# Nanobody substitutions against 3-hydroxyacyl-ACP dehydratase

The target is 3-hydroxyacyl-ACP dehydratase from an unclassified Lentisphaerota bacterium.

Target sequence, possibly a single domain: MSDSFLRNALRQRLRAIAIADDRRSGSLSITFDRAFPGFDGHFAEQSIVPGLCFIQLAVILAEEIRSQPTRLAEIIRLKSLKPIQPEESVNLALTRRNGRWQAVTTTPAGETVCQLLFTVKDA

Starting nanobody, numbered sequentially along the chain: QVQLQESGGGLVQAGGSLRLSCAASGSISDFPVTGWYRQAPGKQRELLASIINFGLTNYADSVKDRFTISRDNAKNTVYLQINSLKPEDTAVYYCNSKTVDDDLTEYHYWGQGTQVTVSS

The two are predicted to dock like this:
Amino acid sequence: MSDSFLRNALRQRLRAIAIADDRRSGSLSITFDRAFPGFDGHFAEQSIVPGLCFIQLAVILAEEIRSQPTRLAEIIRLKSLKPIQPEESVNLALTRRNGRWQAVTTTPAGETVCQLLFTVKDA
Amino acid sequence: QVQLQESGGGLVQAGGSLRLSCAASGSISDFPVTGWYRQAPGKQRELLASIINFGLTNYADSVKDRFTISRDNAKNTVYLQINSLKPEDTAVYYCNSKTVDDDLTEYHYWGQGTQVTVSS
Repeated sequence: MSDSFLRNALRQRLRAIAIADDRRSGSLSITFDRAFPGFDGHFAEQSIVPGLCFIQLAVILAEEIRSQPTRLAEIIRLKSLKPIQPEESVNLALTRRNGRWQAVTTTPAGETVCQLLFTVKDA
Repeated sequence: QVQLQESGGGLVQAGGSLRLSCAASGSISDFPVTGWYRQAPGKQRELLASIINFGLTNYADSVKDRFTISRDNAKNTVYLQINSLKPEDTAVYYCNSKTVDDDLTEYHYWGQGTQVTVSS
């Protein structure tokens, strides 16, 4: 699956997007329904959300906060802590600081799914 | 050094309401996840509600129609409005905030708790 196809599939599923007035932080929610293309044709009996989805979600939210086309420049640090299966939801919180972005993805119950420290550039 | 202070507990009649506050002081990171928990005698501490950033909220099924979590960023305070209280809601209520540093290390901060007692 191409990055633009995956990015569009993620965008179609976003909900509860909120951006702070100072445009330094934001959040979103997403549910990975069984029709999500990231599950297509690979491990039907053990489908999990590919880890790169959380990176793309963070970049999408950074793009919304920046209000201009945005792409990933560098992954400084990444921790993947909990797998996510079809029909599960996550919340992603994003904060800009010191020229970097920090994303923390959690379950609705507050368990950490993924943590990411990264930079972006104009697309 | 983050410190959390709960307030707003007390004795209330069944059917009543309280507003609990969790005030944060010190160097709170820009992006805390804050949750409200309770622990009744002889029971395990349970998560009631959480708020991420300014708008993403989650609730335990047991309280979702009666409790509301909110955040006032100007006061650096998270609230839990608890309505239609029942004797079963009697517990010590705690807030917890989670921060993540630049090494992606999580830090958890707890308040001391505030007692809520609901009489019949």

All structures and binding effects here are predictions from computer-modelled interfaces, not measurements.

## D103S

What happens when D103 in the nanobody's CDR3 becomes serine?

Prediction: Binding is about unchanged, and the starting design remains the parent. The salt bridge to target R77 gives way to glancing contact with R77 and K79. Binder D102 gains a backbone hydrogen bond to R77, which may compensate.

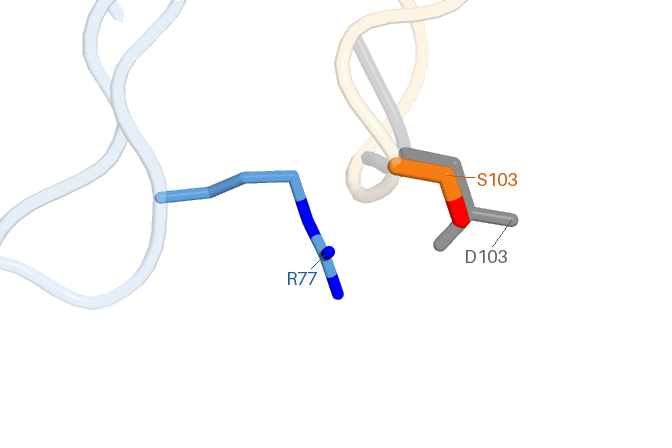
D103S beside target R77, with the old side chain gray, the new one orange and target residues blue. Here and below, any dashes link polar atoms that lie close in one sampled model; the text counts only contacts that most of the models share.

## L56S

How does serine compare with leucine at CDR2 position 56?

Prediction: The calculation rates them about equally, so leucine stays. Packing against target S27 and N91 is exchanged for a hydrogen bond to S29, apparently an even trade.

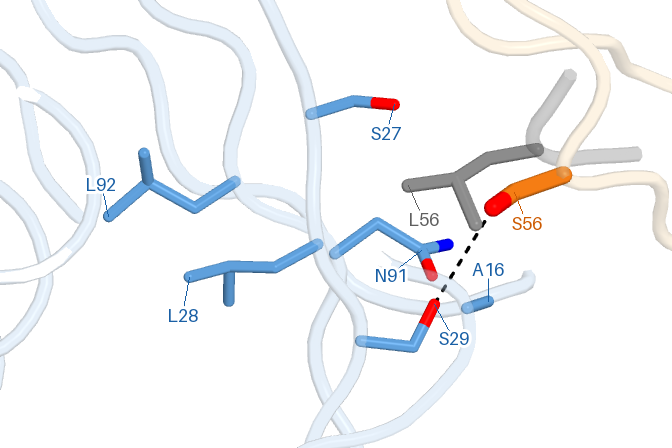
L56S with target S27, S29 and N91.

## E106D

What does shortening E106 in CDR3 do?

Prediction: The mutant is a far poorer predicted binder. Glutamate hydrogen-bonds to target T112 and Q115. Aspartate keeps the charge but may not reach them, although the mutant's pose is too uncertain to confirm this.

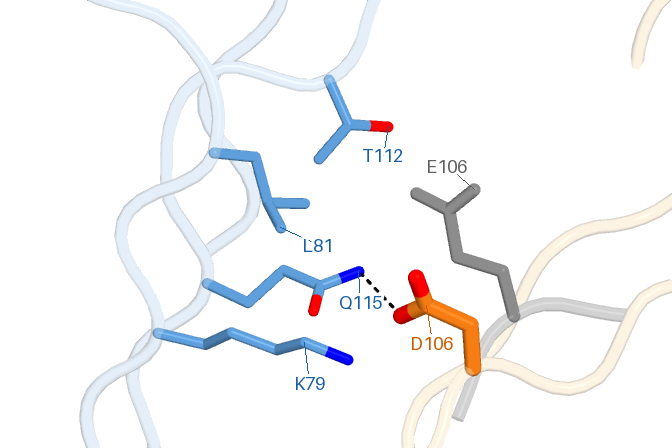
E106D with target T112 and Q115.

## K98Y

How does tyrosine fare in place of K98 in CDR3?

Prediction: It is strongly disfavored by the calculation. Lysine hydrogen-bonds to target T112 and the backbone of G110. A rigid ring is probably a poor stand-in for that flexible, amine-tipped chain, but no reliable pose emerges to show why.

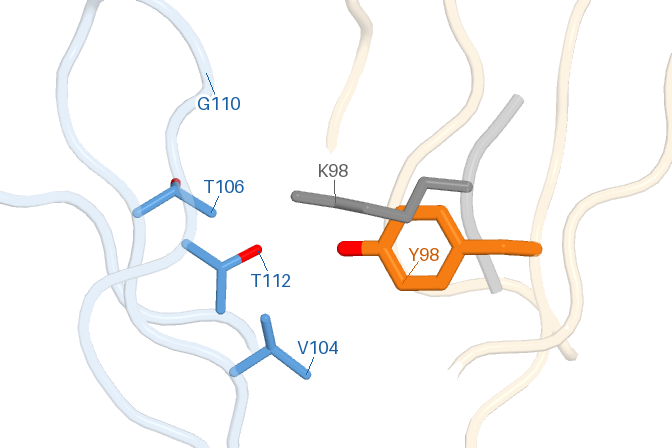
K98Y with target G110 and T112.

## L56I

What if CDR2's L56 becomes its isomer, isoleucine?

Prediction: The mutant is predicted to bind more tightly and becomes the parent. Leucine lies against target S27 and N91, whereas isoleucine meets A16, S27 and L28. Branching nearer the backbone may fit these strands better. Binder D102 also gains a backbone hydrogen bond to target R77.

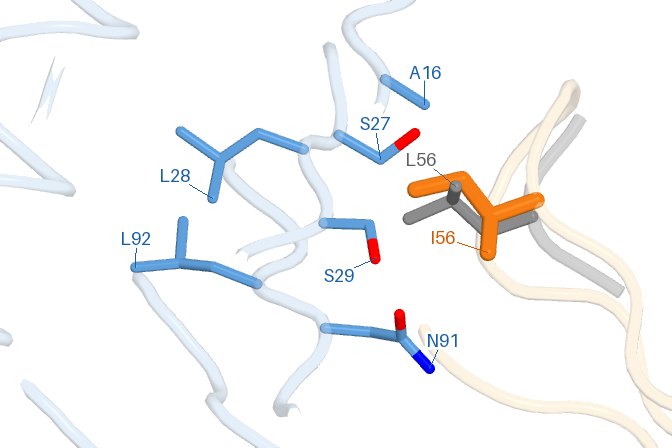
L56I with target A16, S27, L28 and N91.

## N53I

What follows from making N53 in CDR2 hydrophobic?

Prediction: The calculation disfavors it. Asparagine hydrogen-bonds to the backbone of target G26, while isoleucine, with no polar group, only grazes S25. Binder E106 also loses its bond to target Q115. Added packing by binder D30 and F54 apparently cannot cover these losses.

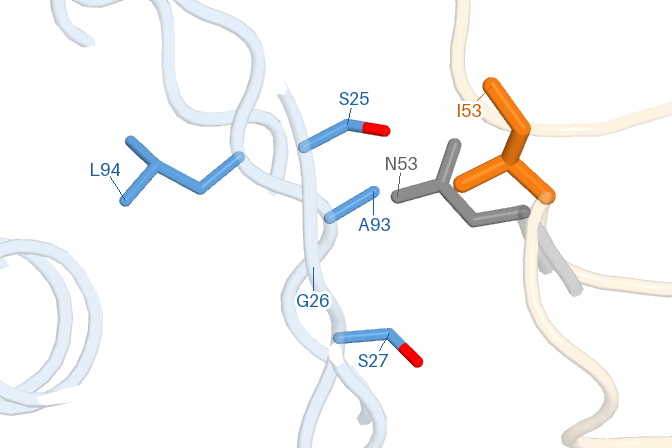
N53I with target S25 and G26.

## N58Q

Does lengthening the amide at CDR2 position 58 matter?

Prediction: It makes little difference, and asparagine is kept. The side chain moves from resting on target P108 to packing against and hydrogen-bonding with N91. The two arrangements seem comparable.

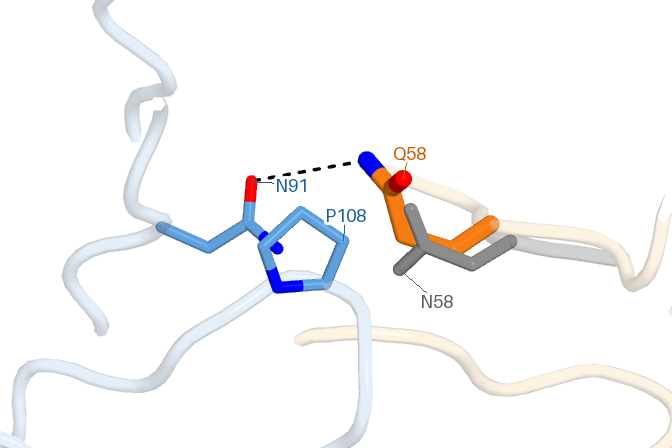
N58Q with target N91 and P108.

## K98H

How does histidine do at CDR3 position 98?

Prediction: This mutant is predicted to bind more weakly. Lysine's hydrogen bonds to target G110 and T112 give way to faint contact with T106 and T112, and binder E106 loses its bond to target Q115. Together with K98Y, this suggests that the site needs lysine's reach and amine.

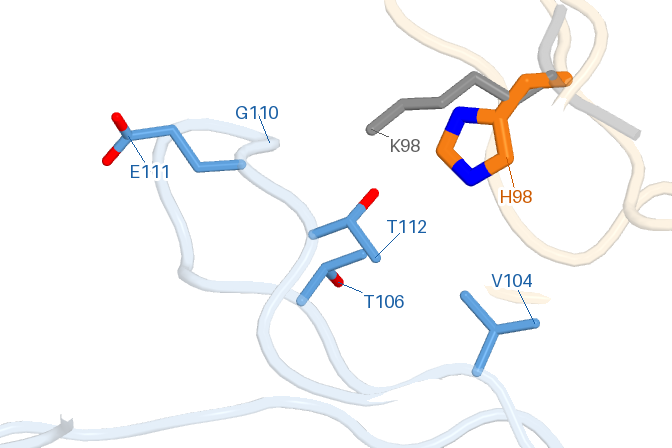
K98H with target T106, G110 and T112.

## L104Y

What is the effect of tyrosine at CDR3 position 104?

Prediction: The mutant is expected to bind far more weakly. Leucine nestles among target R77, L78, K79, Q115 and L116, with a backbone hydrogen bond to K79. Tyrosine may be too bulky, though its pose cannot be modelled with confidence.

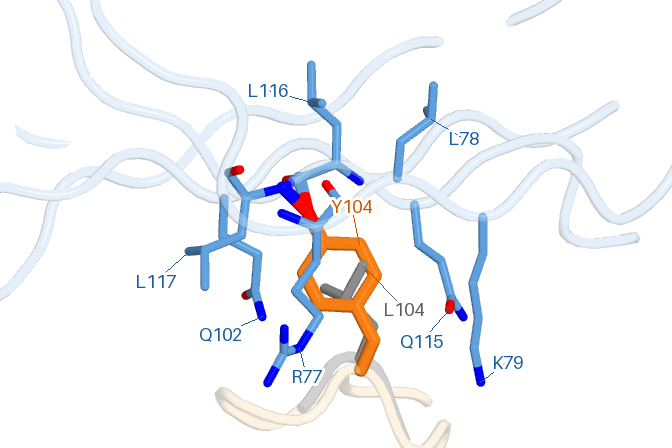
L104Y with target R77, L78, K79, Q115 and L116.

## F54A

What happens when F54 in CDR2 is trimmed to alanine?

Prediction: The calculation strongly favors the mutant, which becomes the parent. Phenylalanine rests on target A20, whereas alanine sits against A18, I19 and G26. Binder N53 also gains a hydrogen bond to target T95. Removing the ring plausibly lets CDR2 settle closer to the strands.

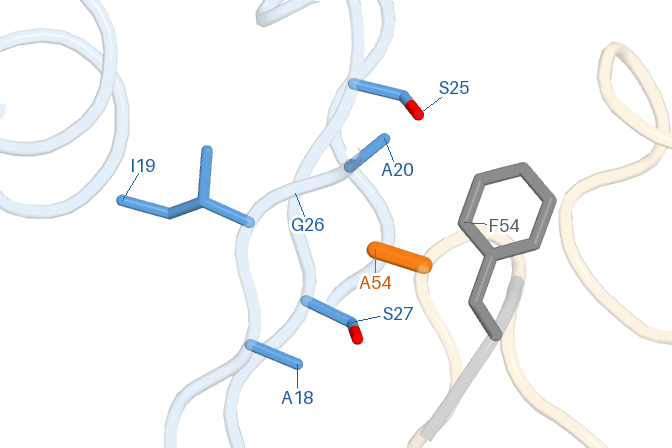
F54A with target A18, I19, A20 and G26.

## P32E

How does glutamate compare with P32 in CDR1?

Prediction: It makes a poorer predicted binder. Glutamate keeps proline's packing on target V104, adds A93 and forms a salt bridge with R97, but binder D102 loses its own bridge to R97. The ion pair is thus only relocated, and giving up proline's rigidity may carry a cost.

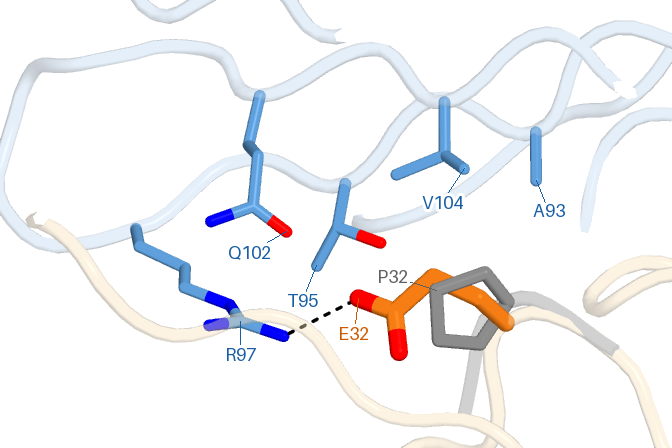
P32E with target A93, R97 and V104.

## D102Y

What if tyrosine replaces D102 in CDR3?

Prediction: Weaker binding is expected. Aspartate has a salt bridge with target R97 and a backbone hydrogen bond to R77. Tyrosine trades these for packing on L117, apparently a poor exchange near the arginines.

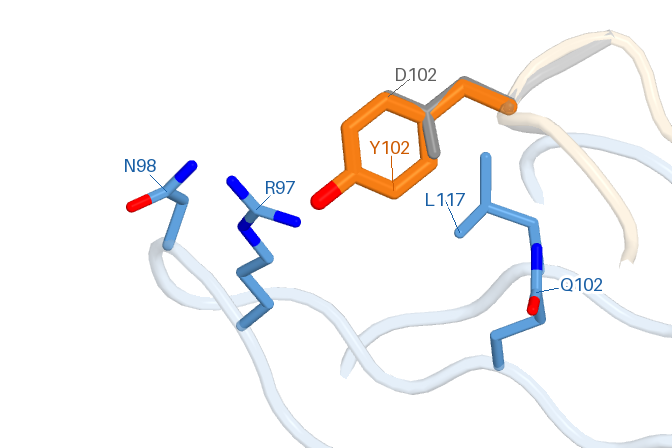
D102Y with target R97 and L117.

## V100L

How does enlarging V100 in CDR3 to leucine affect binding?

Prediction: The mutant is disfavored by the calculation. Leucine retains the packing on target Q102 and V104 and the backbone hydrogen bond to Q102, and also reaches Q115. Binder D103 and E106 gain contacts too. A backbone bond to target R97 is lost, but the contacts alone do not clearly explain the decline.

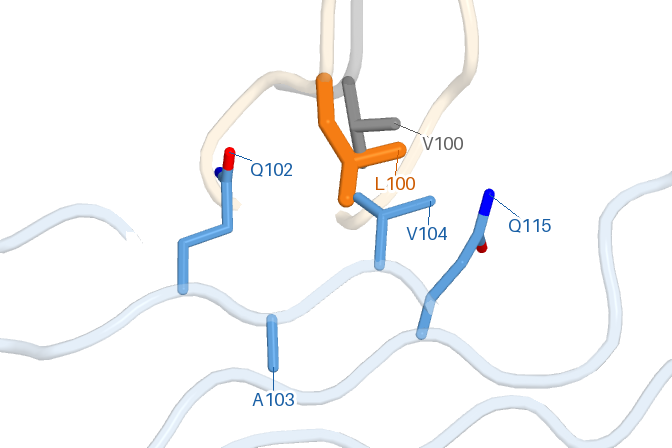
V100L with target Q102, V104 and Q115.

## L104V

What does shrinking L104 in CDR3 to valine do?

Prediction: It gives a far poorer predicted binder. Valine holds no stable contact in place of leucine's with target R77–K79, Q115 and L116, and the nanobody shifts. Binder I28, P32 and V33 find new packing, but N53, K98 and V100 lose contacts. With tyrosine also disfavored, leucine appears to be a closely fitted anchor.

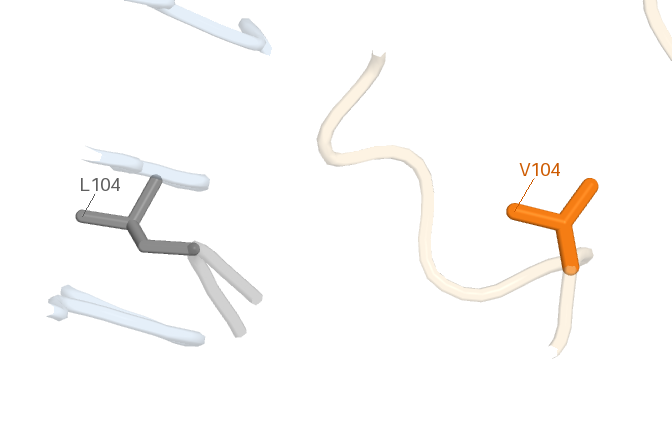
L104V with the old binder laid onto the new pose, and no target residue near enough to draw.

## I52T

How does threonine fare in place of I52 in CDR2?

Prediction: The mutant is a better predicted binder and becomes the parent. Threonine keeps isoleucine's packing on target S27 and N91, gives up A93 and adds a hydrogen bond to S27. Its hydroxyl probably suits these polar neighbors. The gain comes despite binder N53, A54 and D102 losing contacts with target T95, I19 and R97, respectively.

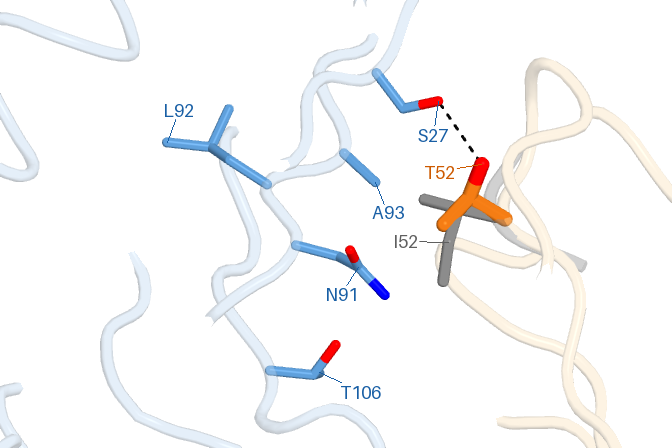
I52T with target S27, N91 and A93.

## A54I

What happens when A54 in CDR2 grows to isoleucine?

Prediction: The mutant is predicted to bind far more weakly. Isoleucine adds target I19, A20 and S25 to alanine's contacts with A18, G26 and S27, and binder D102 regains its salt bridge to target R97. However, binder N53 loses a hydrogen bond to the backbone of target L94, and binder I56 leaves target S29. As with phenylalanine, bulk here may displace the rest of CDR2.

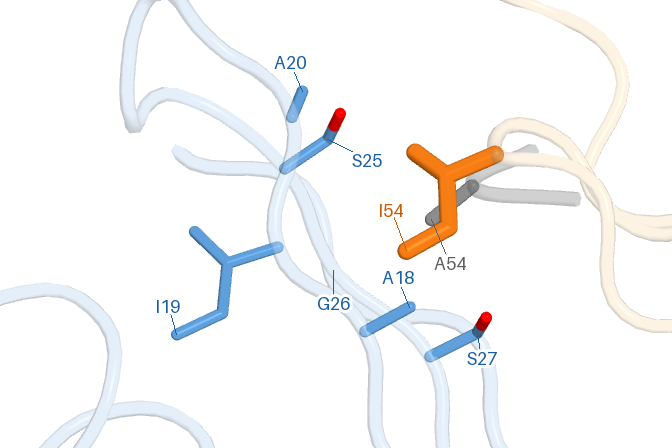
A54I with target A18, I19, A20, S25, G26 and S27.

## V100I

How does isoleucine compare with V100 in CDR3?

Prediction: The calculation shows no clear preference, so valine stays. Both pack on target Q102 and V104 and make a backbone hydrogen bond to Q102. Unlike leucine, isoleucine shares valine's branching next to the backbone, which may be why it is tolerated.

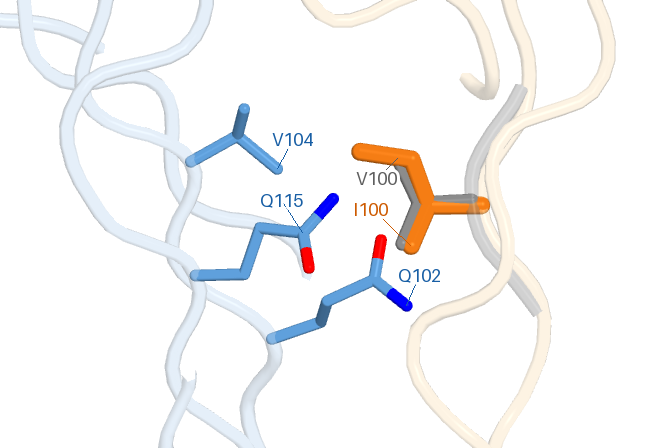
V100I with target Q102, V104 and Q115.

## What does this target want from a binder?

The best design carries I52T, F54A and L56I, all in CDR2. It is a far better predicted binder than the starting nanobody, and its interface is modelled with confidence.

Final sequence: QVQLQESGGGLVQAGGSLRLSCAASGSISDFPVTGWYRQAPGKQRELLASITNAGITNYADSVKDRFTISRDNAKNTVYLQINSLKPEDTAVYYCNSKTVDDDLTEYHYWGQGTQVTVSS

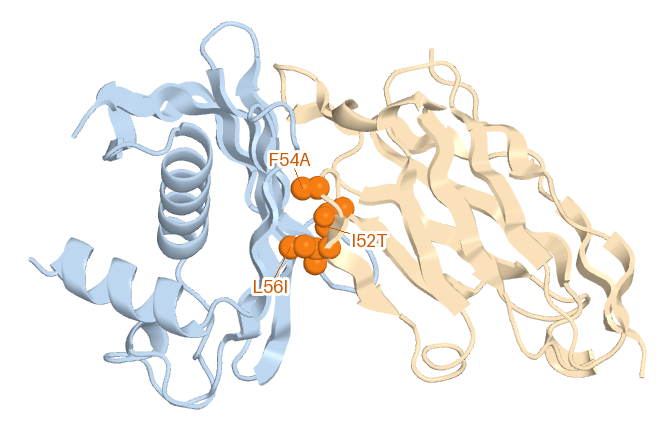
The final complex, with the target pale blue, the binder pale orange and the side chains that differ from the start as orange spheres.

In CDR2, the predictions favor a close fit to the target's strands: a small alanine at 54 against target A18 and G26, and isoleucine at 56 against A16 and S27–S29. They also favor hydrogen bonding, from threonine at 52 to target S27 and from asparagine at 53 to the target backbone.

In CDR3, they favor keeping leucine at 104 between target R77–K79 and Q115–L116, and the long, charged K98 and E106 beside target T112. Position 100 suits valine or isoleucine. Binder D102, and P32 in CDR1, are preferred to the replacements tried, while positions 58 and 103 tolerate glutamine and serine, respectively.

The calculations argue against bulk at 54, isoleucine at 53, rings at 98 or 102, leucine at 100, shortening E106 and resizing L104. Touching more of the target does not by itself improve predicted binding, especially when neighboring residues lose their hold.